# A nanobody against a pathogenicity island protein, mutation by mutation

The starting design was a 125-residue nanobody that sat with all three of its binding loops against its target, a pathogenicity island protein. The structures and binding effects described here, however plausible, were computed rather than measured.

Target sequence: MKNIQSKLIDYIKDNAGTSFVEIEKVFDENGFDYKGQGAYTSLENSNIVFWYGWNKQAFDVVSELVNDGVIEMKQCESIIYMVDGKGLNFPILKSDNVDTYHWLPVTFAINKNEKE

Starting nanobody: EVQLVESGGGLVQPGGSLRLSCAASGFTFSKYTMYWVRQAPGKGLEWVSEISGKGDLTKYPQSVRGRFTISRDNAKNTLYLQMNSLRPEDTAVYYCAKPNRFFFVPGDPSYLDVRGQGTLVTVSS

The two are predicted to dock like this:
Amino acid sequence: MKNIQSKLIDYIKDNAGTSFVEIEKVFDENGFDYKGQGAYTSLENSNIVFWYGWNKQAFDVVSELVNDGVIEMKQCESIIYMVDGKGLNFPILKSDNVDTYHWLPVTFAINKNEKE
Amino acid sequence: EVQLVESGGGLVQPGGSLRLSCAASGFTFSKYTMYWVRQAPGKGLEWVSEISGKGDLTKYPQSVRGRFTISRDNAKNTLYLQMNSLRPEDTAVYYCAKPNRFFFVPGDPSYLDVRGQGTLVTVSS
């Protein structure tokens, strides 16, 4: 856990706006098994899916860093993922009140270390 | 601290109805998707129902669809499960649960935060 998180933090420092696809490359380069059947979703509405196809341990890597304030997750345009060549096969989210799975593309950046 | 307290279980005949309640505290209830799960004797946890934070979106597995209705009252921090047309196979300890993290596998309750003692529902002649 800690070793892969350090590798991920280093990558995101150099590549602000890191997609889930880029994180998969970091996992692959470090031999970290991420593949699974899990989804990373909004706490308020499980139909809002940020990413799919990972195991719990892999999503814990990312979610722990977000929860601890080390990295921040921001909505992005789906074009980011088209450049990376991979995305989810769900409709893009346009409103929060959806009752079927919709994709909300996100990227990650290092949180500022300022106390303001 | 997070607390979830289930109530409303009991003995009921097949075809009967029960309404379960879950009193929640220690977190911002309205911001969380909430769940009912159950554990039949000698079995693992089974997902039974899901409701969005606002209460306007619900999901059910086929085994209970049309018979069970999840609802919530965000002003009272209370989750409900109305169970109608009960069958012997609905016999279980019922728990309410919240997401432990953002992660889930559809239909798999192992990621959920189950904290209460549960409430026993027995459906028997």

Residues are numbered sequentially along each chain, not by an antibody scheme. CDR1 and CDR2 met the target loop running from Leu43 to Asn47, with binder Thr33 and Gly53 hydrogen bonding to its backbone. CDR3 lay along a target strand, where binder Phe102 and Phe104 made backbone hydrogen bonds with Thr41 and Ala39. Binder Arg101 and Phe103 reached toward a nearby target helix.

## Step 1: G53E

We begin in CDR2, where Gly53 shared a backbone hydrogen bond with target Glu44. With glutamate in its place, the modelled interaction got weaker, and the starting design remained the parent sequence. The variant could not be placed reliably on the target, so any explanation is tentative, but a long acidic side chain may have been crowded or repelled by Glu44.

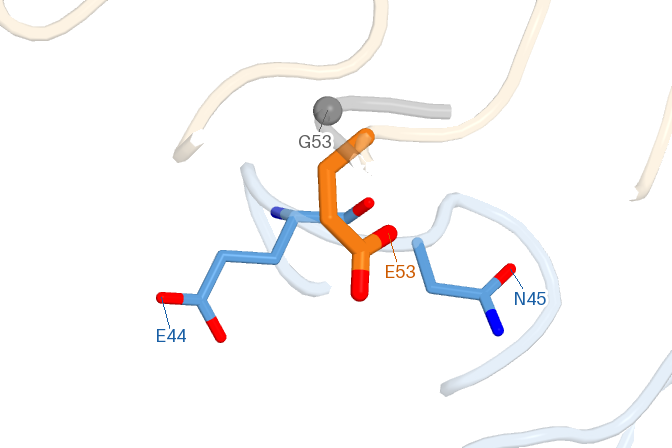
G53E is shown with the old side chain in gray, the new one in orange, and target Glu44 and Asn45 in blue. Dashes in these pictures mark polar contacts in a single prediction; the text counts only contacts that most of the models share.

## Step 2: G53A

The same glycine, bonded to target Glu44, next became alanine. Predicted affinity increased, and G53A entered the parent sequence. Ala53 kept the backbone bond and also rested against Glu44. A methyl group probably supplied a little contact without the length or charge of glutamate.

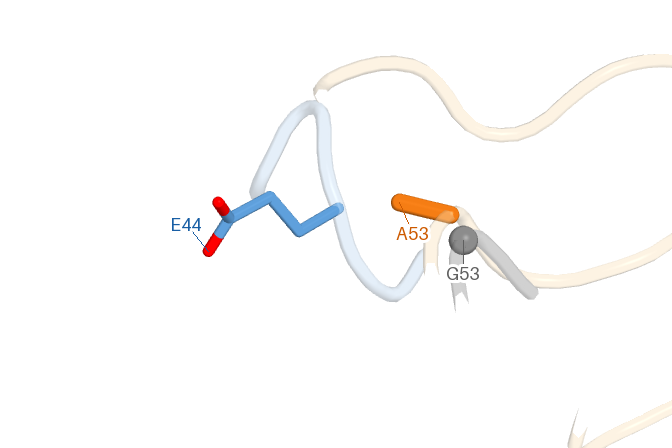
G53A is shown beside target Glu44.

## Step 3: Y32F

Over in CDR1, Tyr32 leaned on target Leu43, and mutation to phenylalanine removed its hydroxyl. Predicted binding was essentially unchanged, so the parent sequence kept tyrosine. The new ring met Leu43 as the old one had, suggesting that the hydroxyl contributed little.

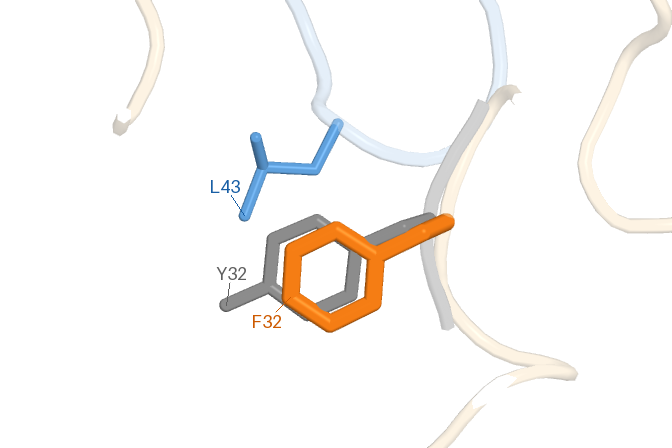
Y32F is shown next to target Leu43.

## Step 4: F104L

In CDR3, leucine replaced Phe104, whose backbone was hydrogen bonded to that of target Ala39. The mutation was computed to be neutral and was not kept. Leu104 preserved the bond and lay against target Thr41, so an aromatic ring seemed unnecessary for holding this stretch to the strand.

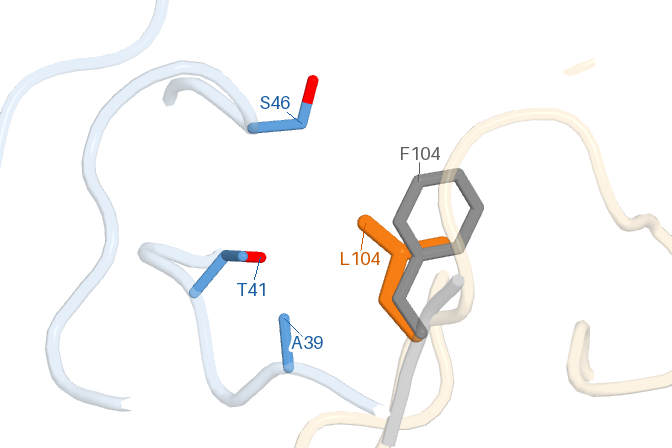
F104L is shown with target Ala39, Thr41 and Ser46.

## Step 5: F102G

Two residues away, Phe102 was cut back to glycine. In the model of the current parent sequence, this phenylalanine only grazed target Tyr40, Ser63 and Asn67. The mutation was predicted to boost binding and was carried forward.

Gly102 used its backbone to hydrogen bond with target Thr41, including a main-chain pairing. Elsewhere, binder Arg101 gained contact with target Ser63, and binder Phe104 with target Tyr101. The likely lesson is that a bulky side chain with little to rest on can keep a loop from settling against a strand.

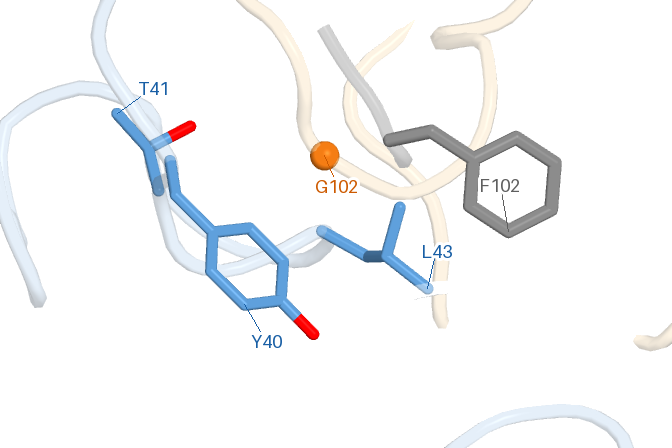
F102G is shown near target Tyr40, Thr41 and Leu43, with the old binder laid onto the new pose.

## Step 6: Y32T

Back in CDR1, Tyr32, still resting on target Leu43, became threonine. The modelled interaction got stronger, and Y32T joined the parent sequence. Thr32 hardly reached Leu43, but its binder neighbor Lys31 now lay against target Glu44. The smaller residue may have let CDR1 shift in a way that suited this particular parent sequence.

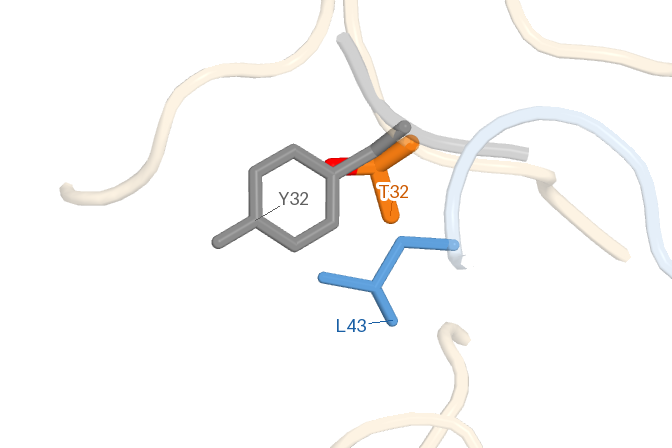
Y32T is shown beside target Leu43.

## Step 7: S52N

Ser52 in CDR2, which just brushed target Glu44, was changed to asparagine. Predicted affinity held steady, and the parent sequence stayed as it was. Asn52 skimmed target Glu44, Asn45 and Asn97. Binder Thr33 gained a hydrogen bond to the Asn45 backbone, and binder Leu57 reached Asn97, yet these added contacts brought no clear benefit.

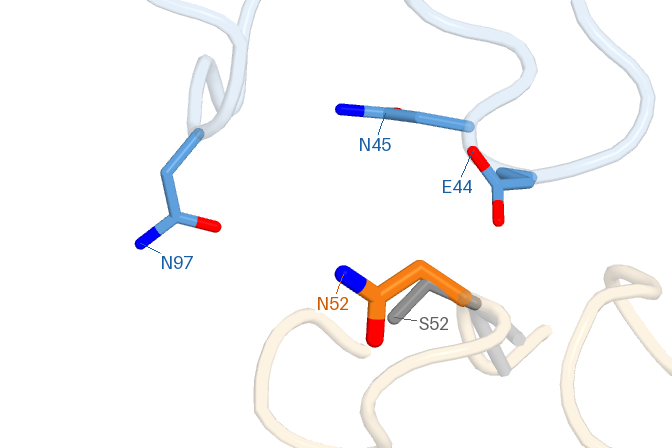
S52N is shown among target Glu44, Asn45 and Asn97.

## Step 8: R101T

Arg101 in CDR3 stretched along the target helix, touching Ser63, Glu64 and Asn67 and forming a salt bridge with Glu64. Exchanging it for threonine was computed to be unfavorable, so arginine stayed. Thr101 made only glancing contact with target Leu43, Ser63 and Asn67, and the salt bridge was gone. It was probably too short to engage the helix.

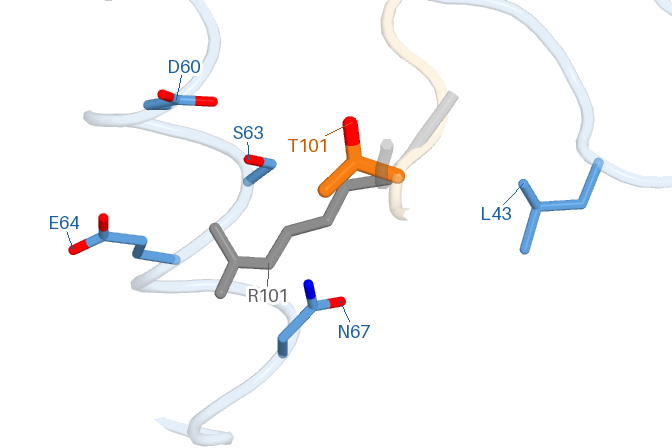
R101T is shown with target Leu43, Asp60, Ser63, Glu64 and Asn67.

## Step 9: L57T and G102F

Here two mutations came together. Leu57 in CDR2, which lay on target Asp99, became threonine, while Gly102, bonded to target Thr41, returned to phenylalanine. Predicted affinity decreased sharply, and neither was kept.

Thr57 still touched Asp99. Phe102 pressed on target Tyr40 and Ser63, but the bonds to Thr41 disappeared. Binder Arg101 also lost its packing on target Ser63 and Asn67, and binder Lys31 left target Glu44. Step 5 makes the returning ring a likely culprit, although Thr57 may have shared the blame.

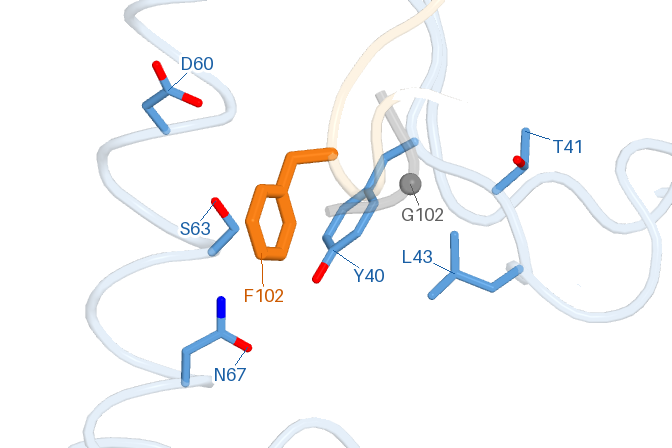
G102F is shown with target Tyr40, Thr41, Leu43, Asp60, Ser63 and Asn67.

## Step 10: S52N and F104H

Ser52, in light contact with target Glu44, again became asparagine, and Phe104, paired with the backbone of target Ala39, became histidine. The combination was computed to be favorable, and both mutations passed into the parent sequence.

His104 kept the Ala39 bond, the contacts seen in step 7 returned, and binder Arg101 gained a hydrogen bond to target Ser63. Since S52N alone had been neutral in the same parent sequence, the gain appeared to need histidine, by itself or together with Asn52. A smaller, more polar ring may have suited the edge of the strand, though its own contacts did not show why.

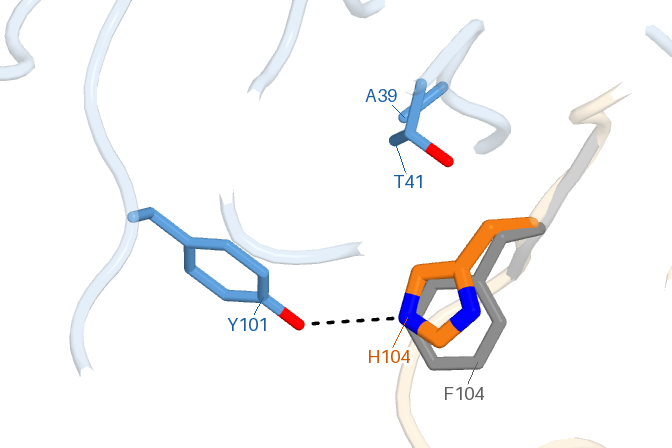
F104H is shown with target Ala39, Thr41 and Tyr101.

## Step 11: T33W and V105Q

Thr33 in CDR1 hydrogen bonded to the target backbone at Leu43, Glu44 and Asn45, whereas Val105 in CDR3 scarcely met target Gln37 and Gly38. They became tryptophan and glutamine, respectively. The modelled interaction got much weaker, and the pair was dropped.

No dependable bound structure emerged. Tryptophan plausibly disrupted the close polar fit of threonine against the target loop, but the effects of the two mutations could not be separated.

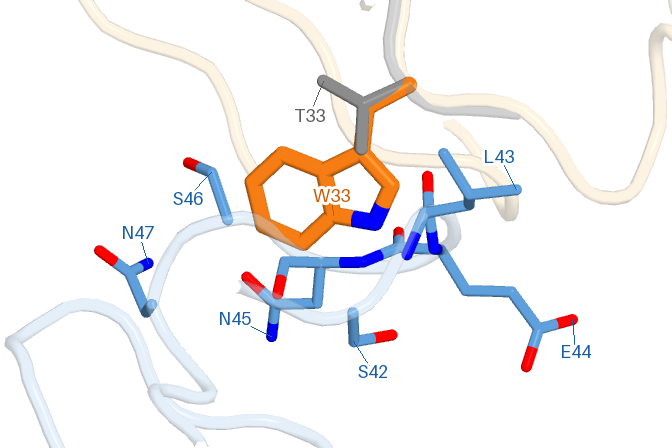
T33W is shown against target Ser42 through Asn47, with the variant laid onto the earlier design's pose.

## Step 12: A53G and L57I

Within CDR2, Ala53, which touched and hydrogen bonded with target Glu44, went back to glycine. Leu57, lying across target Asn97, Val98 and Asp99, became isoleucine. Predicted binding hardly moved, and the parent sequence was retained.

Gly53 kept the backbone bond but lost the packing, while Ile57 covered the same residues as leucine. Given step 2, you might have expected a penalty. Perhaps the methyl mattered less in this background, or isoleucine offset its loss.

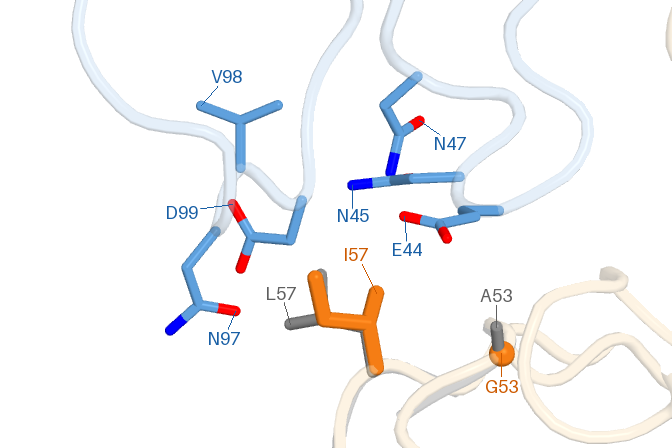
L57I and A53G are shown with target Glu44, Asn45, Asn47, Asn97, Val98 and Asp99.

## Step 13: R101Y

By now binder Arg101 formed salt bridges with target Asp60 and Glu64, hydrogen bonded to Ser63, and lay against Ser63 and Asn67. Mutation to tyrosine left predicted affinity about level, and arginine was kept.

The tyrosine rested on target Tyr40, Phe59, Asp60 and Ser63 and hydrogen bonded with Asp60. These contacts apparently made up for the salt bridges. Taken with the threonine result, this suggested that reaching the helix mattered more than carrying a positive charge.

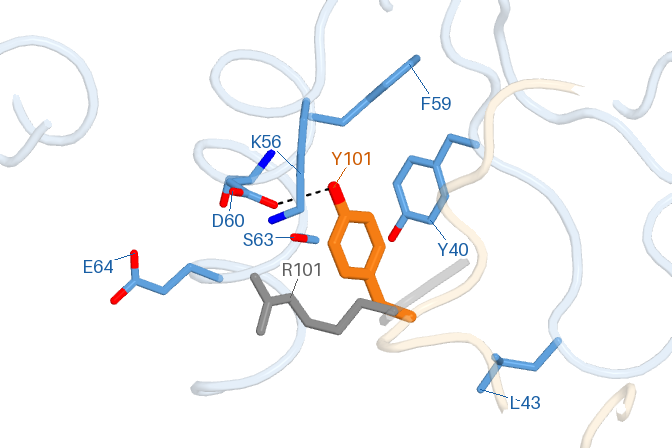
R101Y is shown with target Tyr40, Leu43, Lys56, Phe59, Asp60, Ser63 and Glu64.

## Step 14: T32Y and L57I

Binder Thr32, only just in reach of target Leu43, reverted to tyrosine, and Leu57, on target Asn97 through Asp99, again became isoleucine. The pair was computed to make little difference and was not adopted.

Ile57 kept the contacts of leucine. Tyr32 regained its seat on Leu43, while binder Lys31 lost target Glu44. That reversed the trade seen in step 6, and the contacts did not explain why it came out even this time.

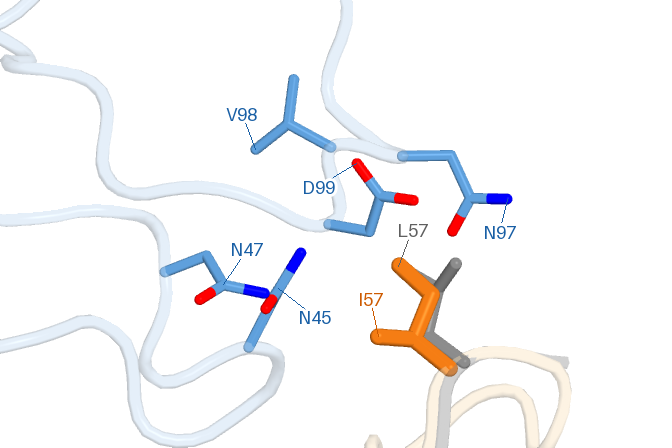
L57I is shown near target Asn45, Asn47, Asn97, Val98 and Asp99.

## Step 15: H104W and Y111D

In CDR3, tryptophan replaced His104, the backbone partner of target Ala39, and aspartate replaced Tyr111, which leaned on target Lys56. Together they were predicted to diminish binding, so the parent sequence stood.

Trp104 kept the Ala39 bond, hydrogen bonded to target Thr41, and spread over target Thr41, Ser46 and Tyr101. Asp111 still met Lys56, but binder Arg101 lost its hydrogen bond to target Ser63. Either the added bulk at 104 or the swap of a ring for a charge at 111 could have outweighed the new contacts.

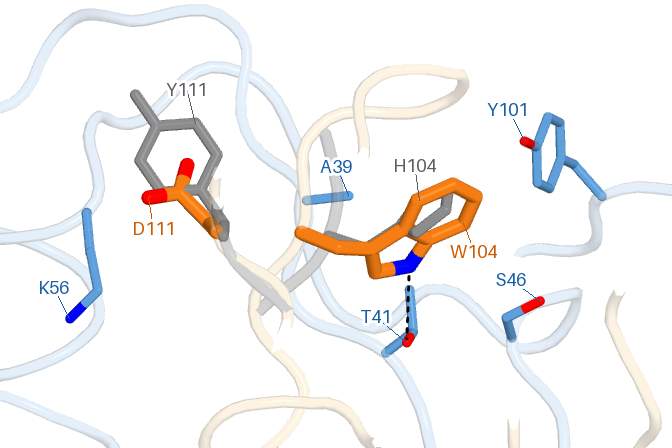
H104W and Y111D are shown with target Ala39, Thr41, Ser46, Lys56 and Tyr101.

## Step 16: H104P

Binder His104, with its backbone bond to target Ala39, was then changed to proline. Predicted affinity decreased steeply, and histidine stayed.

Pro104 made only faint contact with Ala39. Binder Arg101 lost its salt bridge to target Asp60 and its contact with Asn67, and binder Phe103 came away from target Gly38. Proline has no amide hydrogen to donate and restricts the backbone, so it probably broke the strand pairing and displaced its neighbors.

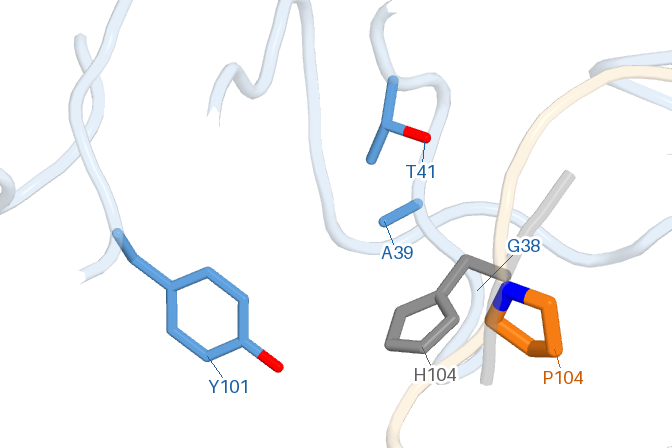
H104P is shown with target Gly38, Ala39, Thr41 and Tyr101.

## Step 17: L57I

Binder Leu57, resting on target Asn97, Val98 and Asp99, became isoleucine with no accompanying mutation. The modelled interaction was about as strong as before, and leucine remained. Ile57 touched the same residues, suggesting that this target loop was indifferent to where the side chain branched.

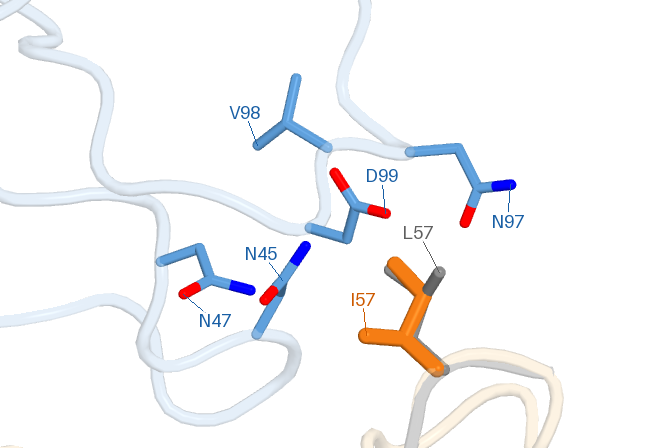
L57I is shown with target Asn45, Asn47 and Asn97 through Asp99.

## The resulting design and what the target favors

The best design overall was the parent sequence from step 10, carrying Y32T, S52N, G53A, F102G and F104H. Its predicted binding was far stronger than that of the starting design, and its interface was modelled with confidence.

Final nanobody: EVQLVESGGGLVQPGGSLRLSCAASGFTFSKTTMYWVRQAPGKGLEWVSEINAKGDLTKYPQSVRGRFTISRDNAKNTLYLQMNSLRPEDTAVYYCAKPNRGFHVPGDPSYLDVRGQGTLVTVSS

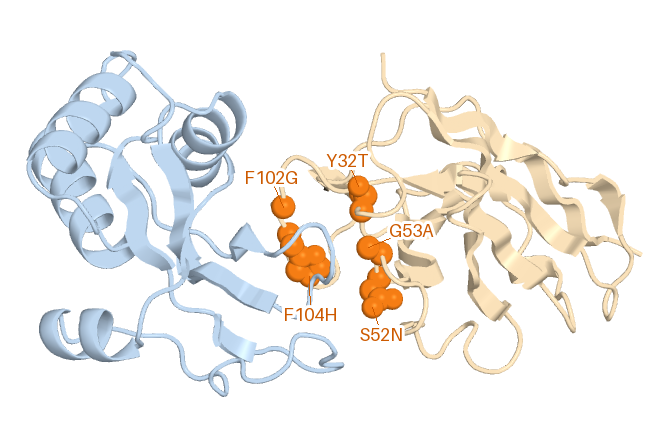
The whole final complex is shown with the target in pale blue, the binder in pale orange, and the side chains that differ from the start as orange spheres.

So what does this target want? The predictions favored a CDR3 that paired its backbone with target Ala39 and Thr41, using glycine at binder position 102 and a residue able to keep the backbone bond at 104, where histidine alongside Asn52 did best. Position 101 called for a long side chain capable of hydrogen bonding, such as arginine or tyrosine, to reach the target helix. Binder Phe103 lay against that helix, and binder Glu50, Asp56 and Lys59 hydrogen bonded to target loops, although none of these was varied.

Against the target loop around Leu43 and Glu44, the predictions favored keeping binder Thr33 and a small residue at 53. Ala53 and Thr32 each helped when introduced, but reverting either alongside L57I cost little. Leucine and isoleucine served equally at 57.

The models argued against proline at 104, phenylalanine at 102, threonine at 101 and glutamate at 53. Tryptophan at 33 or 104 also deserves caution, though each was seen only with a second mutation.